# Side-chain replacements in a minibinder against a Tepidibacillus fermentans protein

A site that combines hydrophobic side chains with exposed strand backbone poses a double problem: a binder has to cover the greasy surface without leaving the polar groups beside it cut off from hydrogen-bond partners. A putative secreted protein from Tepidibacillus fermentans presented such a site to a helical minibinder of 76 residues. All structures and effects on binding described here came from computation, not experiment.

Target sequence: MAIAGKGGSVYIGTNKVAEIDQWSVDFKADTKETTNFDSNGWKEFIQTINEWSGKIEGNFKPTDTTGQAALITAFMNGTTVSVEFRIDSTKKITGTAYLESIGLEAKVDDKQTFKADFRGTGQPTVTLT

Starting binder sequence: PSPKMRKKLIKLAKEILKVIFSSIKDMKREIKEEIEEKGASKKEEKKIARRIAKKYSPDIISLVKLYFYLLKKINS

The two are predicted to dock like this:
């Protein structure tokens, strides 16, 4: 299941990441087959491992010391960040993640783009109230 | 860094370098276009170039700093 937020905001700790215009969070669960001779010819499954990931995209702003530059630094150092994906001031997803990739794109007649992919570690917190 | 991480850092370094050159190219294009649009004298050309370079320099300086820091990580 994926949750996407356009027009929302992204925070690292208490610092807003500048120039982000979209984000998404994906939740995934694996299942394992438990079918046995008592199953009457139907497959049975259990849910095993849960994981989450996130993506952000926006205009590249290298002077964003506490946001975009901090994410690049965390990627370079292989350290985790506390990331918060806000739909609004009360509805958000918060979690701990590694930076799995950083993408920068320069186009001749377009703005430079910044992209970051997060690999979640541990259970995230989802607040919808 | 691991060989896999070093490969990712090299890729990022190449991307940063492309953004630096693209930013310099955009700066030069903006200077040329304003000079042509205004029919600027040689004195005004220098003023236009200085103003636009000051506009771009914070971004270019930040990128150059990130690039050299990244090279350190690759070679550490």
């Amino acid at each position: 299941m994926a949750i996407a937020g356009k027009g929302g905001s992204v925070y690292i700790g208490t610092n807003k990441v500048a120039e982000i215009d979209q984000w998404s969070v994906d939740f995934k669960a694996d299942t394992k087959e438990t079918t046995n001779f008592d199953s009457n010819g139907w497959k049975e499954f259990i849910q095993t491992i849960n994981e989450w990931s996130g993506k952000i995209e926006g205009n590249f702003k290298p002077t964003d010391t506490t946001g975009q530059a901090a994410l690049i630094t965390a990627f370079m150092n292989g350290t985790t960040v506390s990331v918060e994906f806000r739909i609004d001031s009360t509805k958000k997803i918060t979690g701990t993640a590694y930076l799995e990739s950083i993408g920068l794109e320069a186009k001749v007649d377009d703005k430079q783009t910044f992209k970051a992919d997060f690999r979640g570690t541990g259970q995230p917190t989802v607040t919808l109230t | 860094p691991s060989p896999k991480m070093r490969k990712k850092l090299i890729k990022l370094a190449k991307e940063i370098l492309k953004v630096i050159f693209s930013s310099i190219k955009d700066m030069k294009r903006e200077i040329k276009e304003e000079i042509e649009e205004k029919g600027a004298s040689k004195k005004e050309e220098k003023k236009i170039a200085r103003r636009i370079a000051k506009k771009y320099s914070p971004d270019i300086i930040s990128l150059v700093k990130l690039y050299f820091y990244l090279l350190k990580k690759i070679n550490s």

Each mutant was made from, and compared with, the best design up to that point, called the baseline. All replacements were in the binder.

## Leu9→Trp

Leu9→Trp, in the first helix, was predicted to be harmful. The leucine had rested against the target's Phe75 and Met76, whereas the mutant could not be placed on the target with confidence. The bulky indole may not have fitted there, and Leu9 was retained.

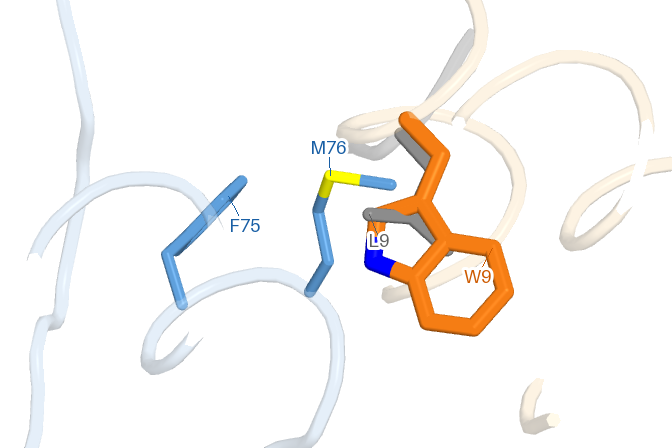
Leu9→Trp beside target Phe75 and Met76, with the old side chain in gray, the new one in orange and target residues in blue. The close-ups each come from a single predicted structure, whose polar contacts are dashed; some don't hold up in repeat predictions, and the text doesn't count them.

## Ile16→Thr

Predicted affinity rose with Ile16→Thr, in the first helix. Both isoleucine and the smaller, more polar threonine only grazed target Leu104. Elsewhere, binder Leu9 lost contact with target Phe75, and binder Tyr69 lost its hydrogen bond to target Asn77. These contacts did not explain the gain, but the mutant became the baseline.

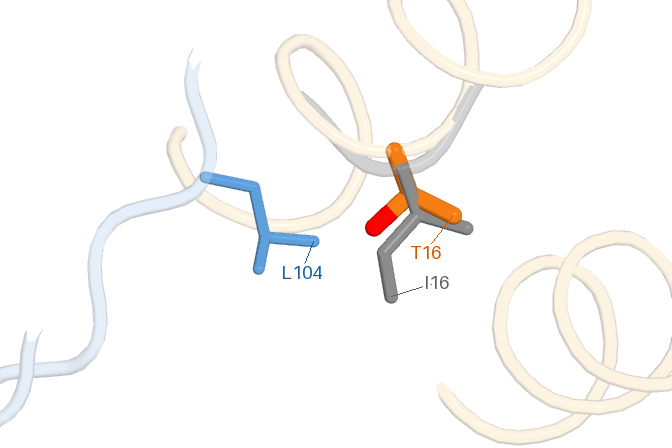
Ile16→Thr, shown with target Leu104.

## Leu9→Ile

Leu9→Ile brought a predicted loss and was dropped. Either isomer lay against target Met76, which gained a contact with binder Lys73 and lost one with binder Met5. Isoleucine branches closer to the backbone, so this result and the tryptophan one suggested that leucine's shape mattered as well as its hydrophobicity.

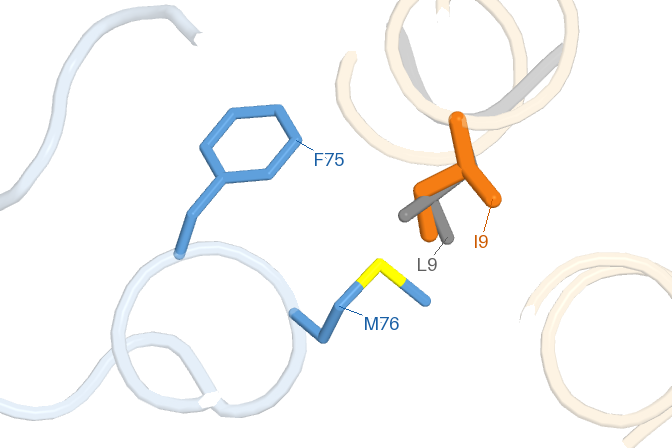
Leu9→Ile, with the target's Phe75 and Met76.

## Leu12→Ala

With Leu12→Ala, predicted affinity fell steeply. From the first helix, Leu12 had bridged Phe75 on a target helix and Ile102 and Leu104 on a target strand. The mutant had no reliable bound arrangement, probably because a methyl group could not fill that hydrophobic space. The baseline stood.

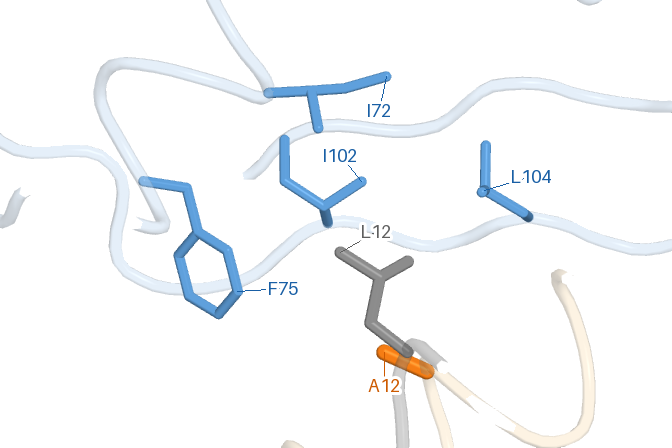
Leu12→Ala among target Ile72, Phe75, Ile102 and Leu104.

## Ser22→Gly

Ser22→Gly was predicted to diminish binding and was not kept. Serine had lightly touched target Ala106 and Gln112; glycine kept only the faint Gln112 contact, and binder Met5 came away from target Met76. With so little direct contact at stake, glycine's tendency to loosen a helix may have contributed.

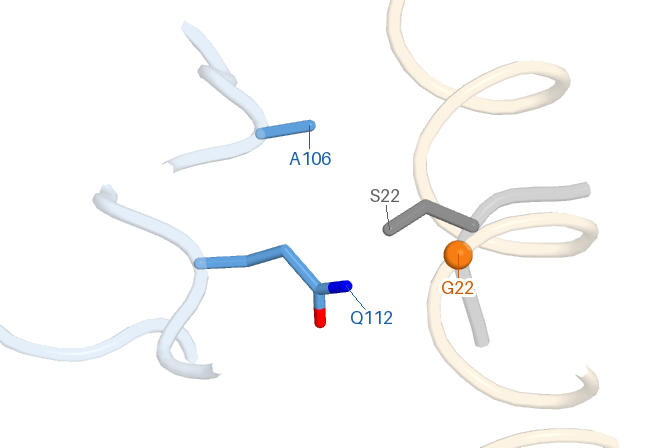
Ser22→Gly near target Ala106 and Gln112.

## Glu15→His and Ser23→Ile

Together, Glu15→His and Ser23→Ile produced a large predicted loss. In the baseline's first helix, Glu15 lay against target Leu104 and hydrogen-bonded to its backbone, while Ser23 hydrogen-bonded to target Gln112. The mutant yielded no trustworthy complex and was discarded. Isoleucine has no hydroxyl and histidine is a poor mimic of a carboxylate, so either replacement could have been responsible.

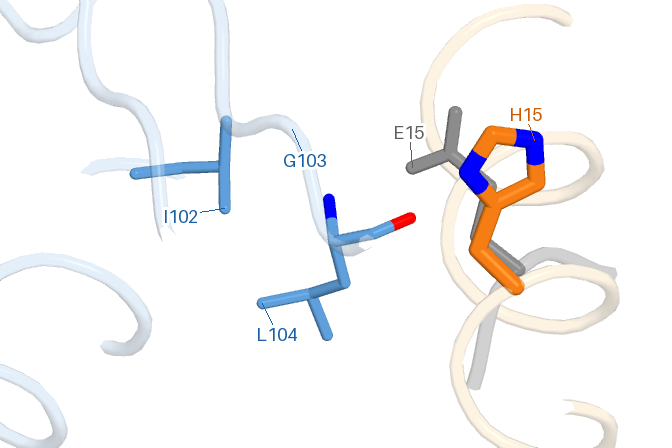
Glu15→His beside target Ile102, Gly103 and Leu104.

## Leu9→Met and Leu70→Phe

The pairing of Leu9→Met with Leu70→Phe was predicted to be very harmful. The two leucines, one on each helix, had both met target Met76, and without them the binder's position was uncertain. A longer chain and an aromatic ring may have disrupted the fit around that methionine, though their effects could not be separated. Both leucines stayed.

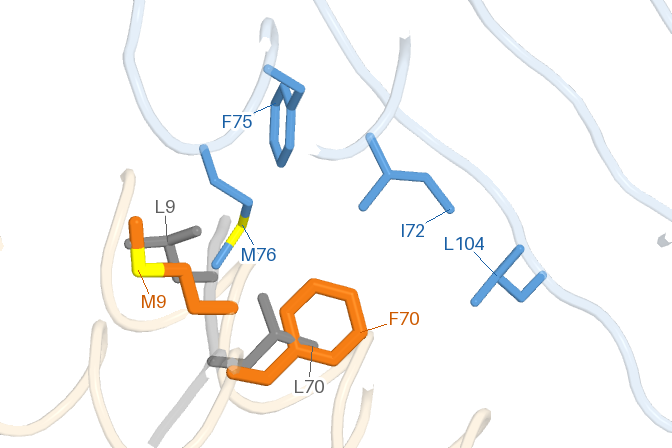
Leu9→Met and Leu70→Phe, with target Ile72, Phe75, Met76 and Leu104.

## Lys8→Leu

Lys8→Leu, in the first helix, sharply lowered predicted affinity. Lysine had done two jobs, leaning on target Phe75 and hydrogen-bonding to the backbone of target Glu100. Leucine's side chain offers hydrocarbon but no donor, which may explain why no dependable binding mode emerged. The baseline kept lysine.

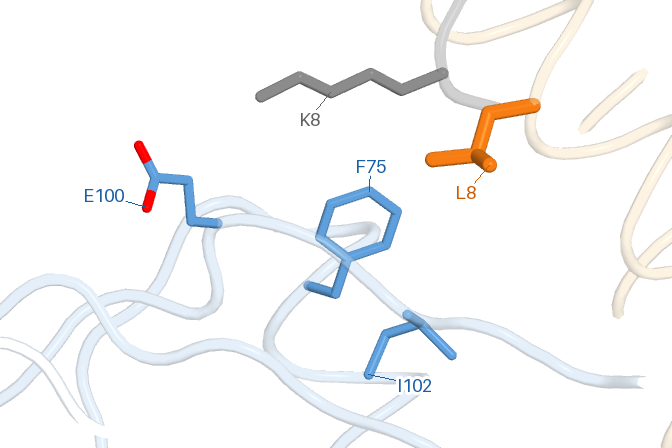
Lys8→Leu near target Phe75, Glu100 and Ile102.

## Leu12→Phe

A large predicted loss followed Leu12→Phe. Leucine had nestled among target Phe75, Ile102 and Leu104, but the mutant could not be confidently positioned and was set aside. Since alanine had also fared badly, the space appeared to suit a medium-sized aliphatic side chain.

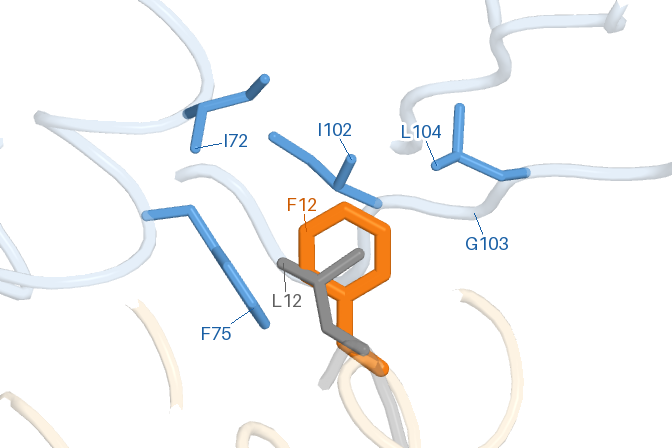
Leu12→Phe, with target Ile72, Phe75, Ile102, Gly103 and Leu104.

## Asp26→Asn

Asp26→Asn, further along the first helix, was predicted to boost binding greatly. Aspartate had made no persistent contact with the target. Asparagine settled against target Asp110 and hydrogen-bonded to its backbone, while binder Ser22 gained a hydrogen bond to target Gln112. The neutral amide probably removed repulsion between two carboxylates while supplying a donor of nearly the same shape. This mutant became the baseline, carrying Thr16 and Asn26.

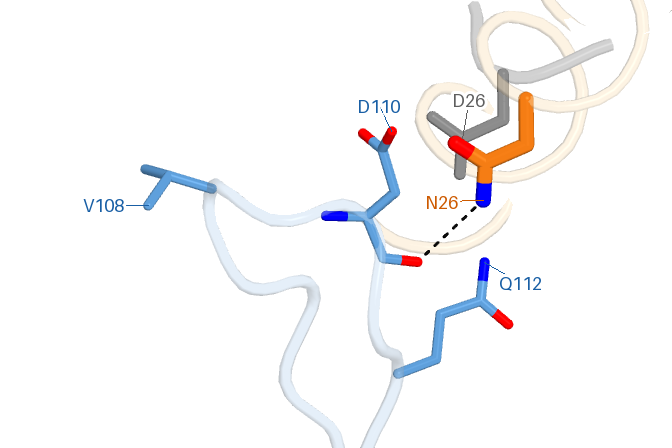
Asp26→Asn beside target Val108, Asp110 and Gln112.

## Leu12→Phe in the Asn26 background

On the new baseline, Leu12→Phe again made predicted affinity fall steeply, and it was not adopted. This time the ring was modelled at the interface, keeping leucine's contacts with target Phe75, Ile102 and Leu104 and adding Ile72. However, the hydrogen bond from binder Ser22 to target Gln112 disappeared. The extra bulk may have shifted the helix, so that touching more residues did not mean fitting better.

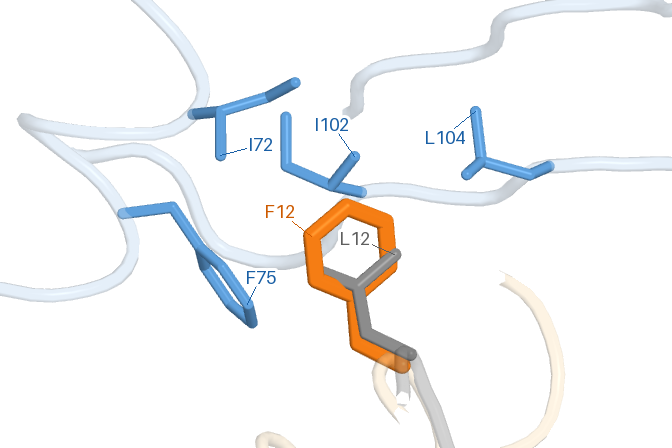
Leu12→Phe among target Ile72, Phe75, Ile102 and Leu104.

## Ser62→Ala and Tyr69→Glu

Ser62→Ala and Tyr69→Glu, both in the second helix, were jointly predicted to be helpful. Alanine sat against target Pro62 as serine had, whereas glutamate only skimmed target Met76, where tyrosine had made fuller contact. Alanine favors helices and suits a nonpolar proline ring, and glutamate might have complemented nearby binder lysines, but neither replacement was tested alone. Both entered the baseline.

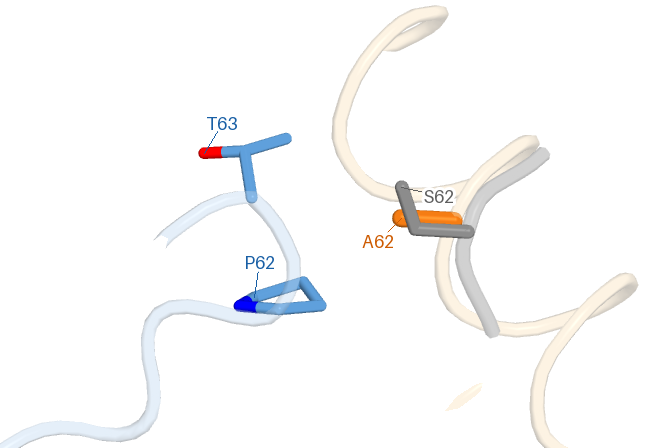
Ser62→Ala, with target Pro62 and Thr63.

## Leu70→Ile

Leu70→Ile was predicted to be harmless but offered no gain, so it was not carried forward. Isoleucine preserved leucine's contact with target Met76. This second-helix position seemed more tolerant of altered branching than binder position 9, which touched the same methionine.

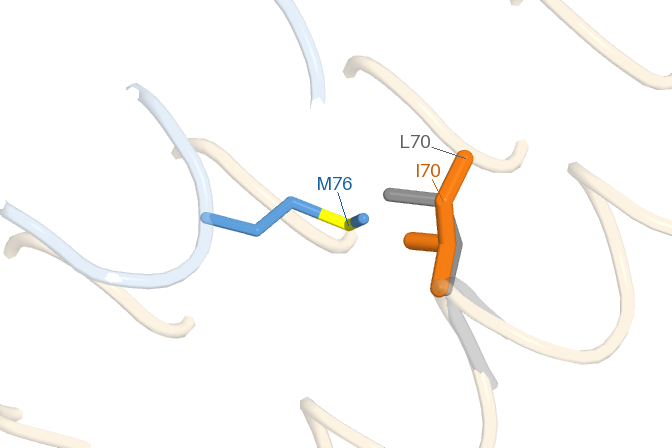
Leu70→Ile next to target Met76.

## Leu17→Phe and Lys47→Glu

Predicted affinity stayed about level with Leu17→Phe in the first helix and Lys47→Glu in the second. Neither position engaged the target consistently before or after, which probably explained why added bulk and a charge reversal were tolerated together. The baseline was unchanged.

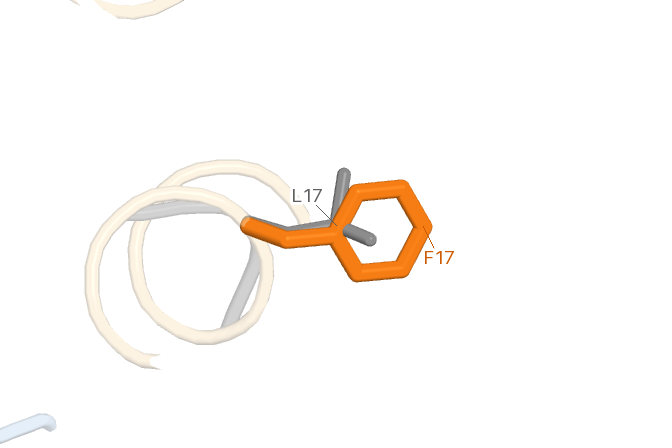
Leu17→Phe, with no target residue near enough to be drawn.

## Val19→His and Ser22→Gln

Combining Val19→His with Ser22→Gln in the first helix was predicted to diminish binding severely. Valine had contacted target Phe60 and Gln112. Histidine kept both, reached target Leu104 and Ala106, and hydrogen-bonded to Gln112 and the backbone of Glu105. Glutamine, like serine in this baseline, only brushed target Ala106 and Gln112, adding a faint touch on Lys107.

Meanwhile, binder Asn26 lost its hydrogen bond to the backbone of target Asp110, and binder Met5 lost contact with target Met76. The larger pair may have propped the helix away at both ends, although neither replacement could be blamed individually. Neither was kept.

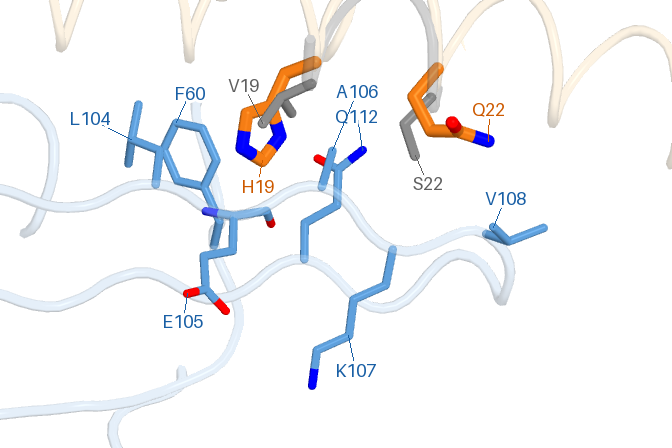
Val19→His and Ser22→Gln, with target Phe60, Leu104 through Val108, and Gln112.

## Leu71→Ile

Leu71→Ile, in the second helix, was predicted to be neutral. Neither isomer had a lasting contact with the target, consistent with a conservative change outside the interface. The baseline retained leucine.

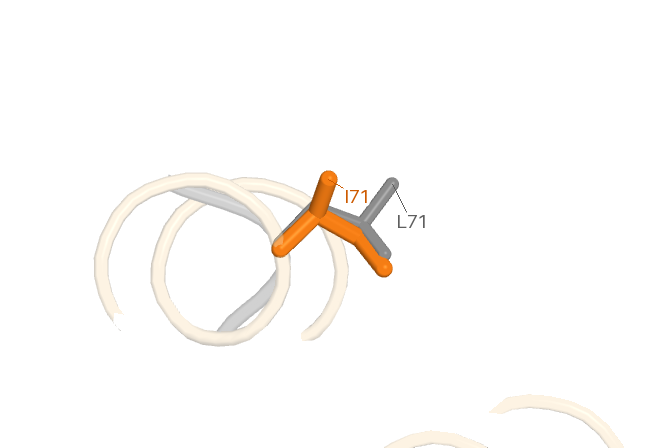
Leu71→Ile, with no target residue within drawing distance.

## The design with Ile16→Thr, Asp26→Asn, Ser62→Ala and Tyr69→Glu

The best design carried these four replacements. It showed a large predicted gain over the start, and its interface was modelled with confidence.

Final binder sequence: PSPKMRKKLIKLAKETLKVIFSSIKNMKREIKEEIEEKGASKKEEKKIARRIAKKYSPDIIALVKLYFELLKKINS

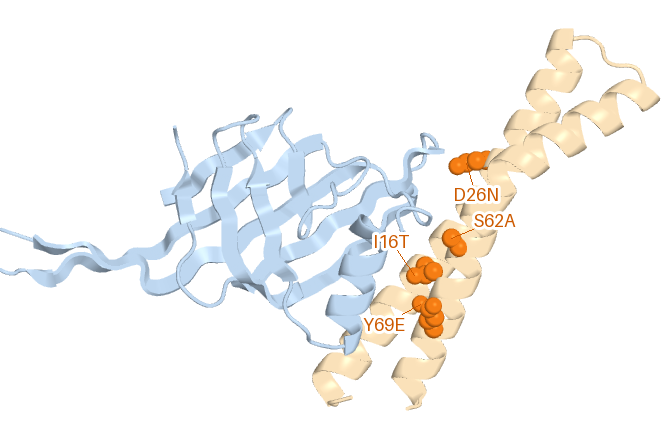
The whole final complex, with the target in pale blue, the binder in pale orange and side chains that differ from the start as orange spheres.

## What the target wanted from a binder

The predictions favored closely fitted aliphatic side chains over the hydrophobic patch: binder Leu12 against target Phe75, Ile102 and Leu104, and binder Met5 and Leu9 against target Phe75 and Met76. Binder Val19 and Leu63 covered target Phe60. On the second helix, Asp59, Ala62 and Leu63 met target Pro62, Leu66 met target Ile72, and either leucine or isoleucine at position 70 suited target Met76.

Around that patch, the favored design hydrogen-bonded to the target's backbone at Glu100, Leu104 and Asp110, through binder Lys8, Glu15 and Asn26 respectively. A neutral amide at position 26 gave the clearest predicted gain. Binder Ser23 and Lys73 added hydrogen bonds to target Gln112 and Asn77, and binder Arg29 formed a salt bridge with target Asp110. Threonine was preferred to isoleucine at binder position 16, for unclear reasons.

In the binder, the predictions disfavored shrinking or enlarging Leu12, reshaping Leu9, removing the donor at position 8, glycine at 22 and aspartate at 26. They also went against enlarging positions 19 and 22 together, where new local contacts came with the loss of others along the helix.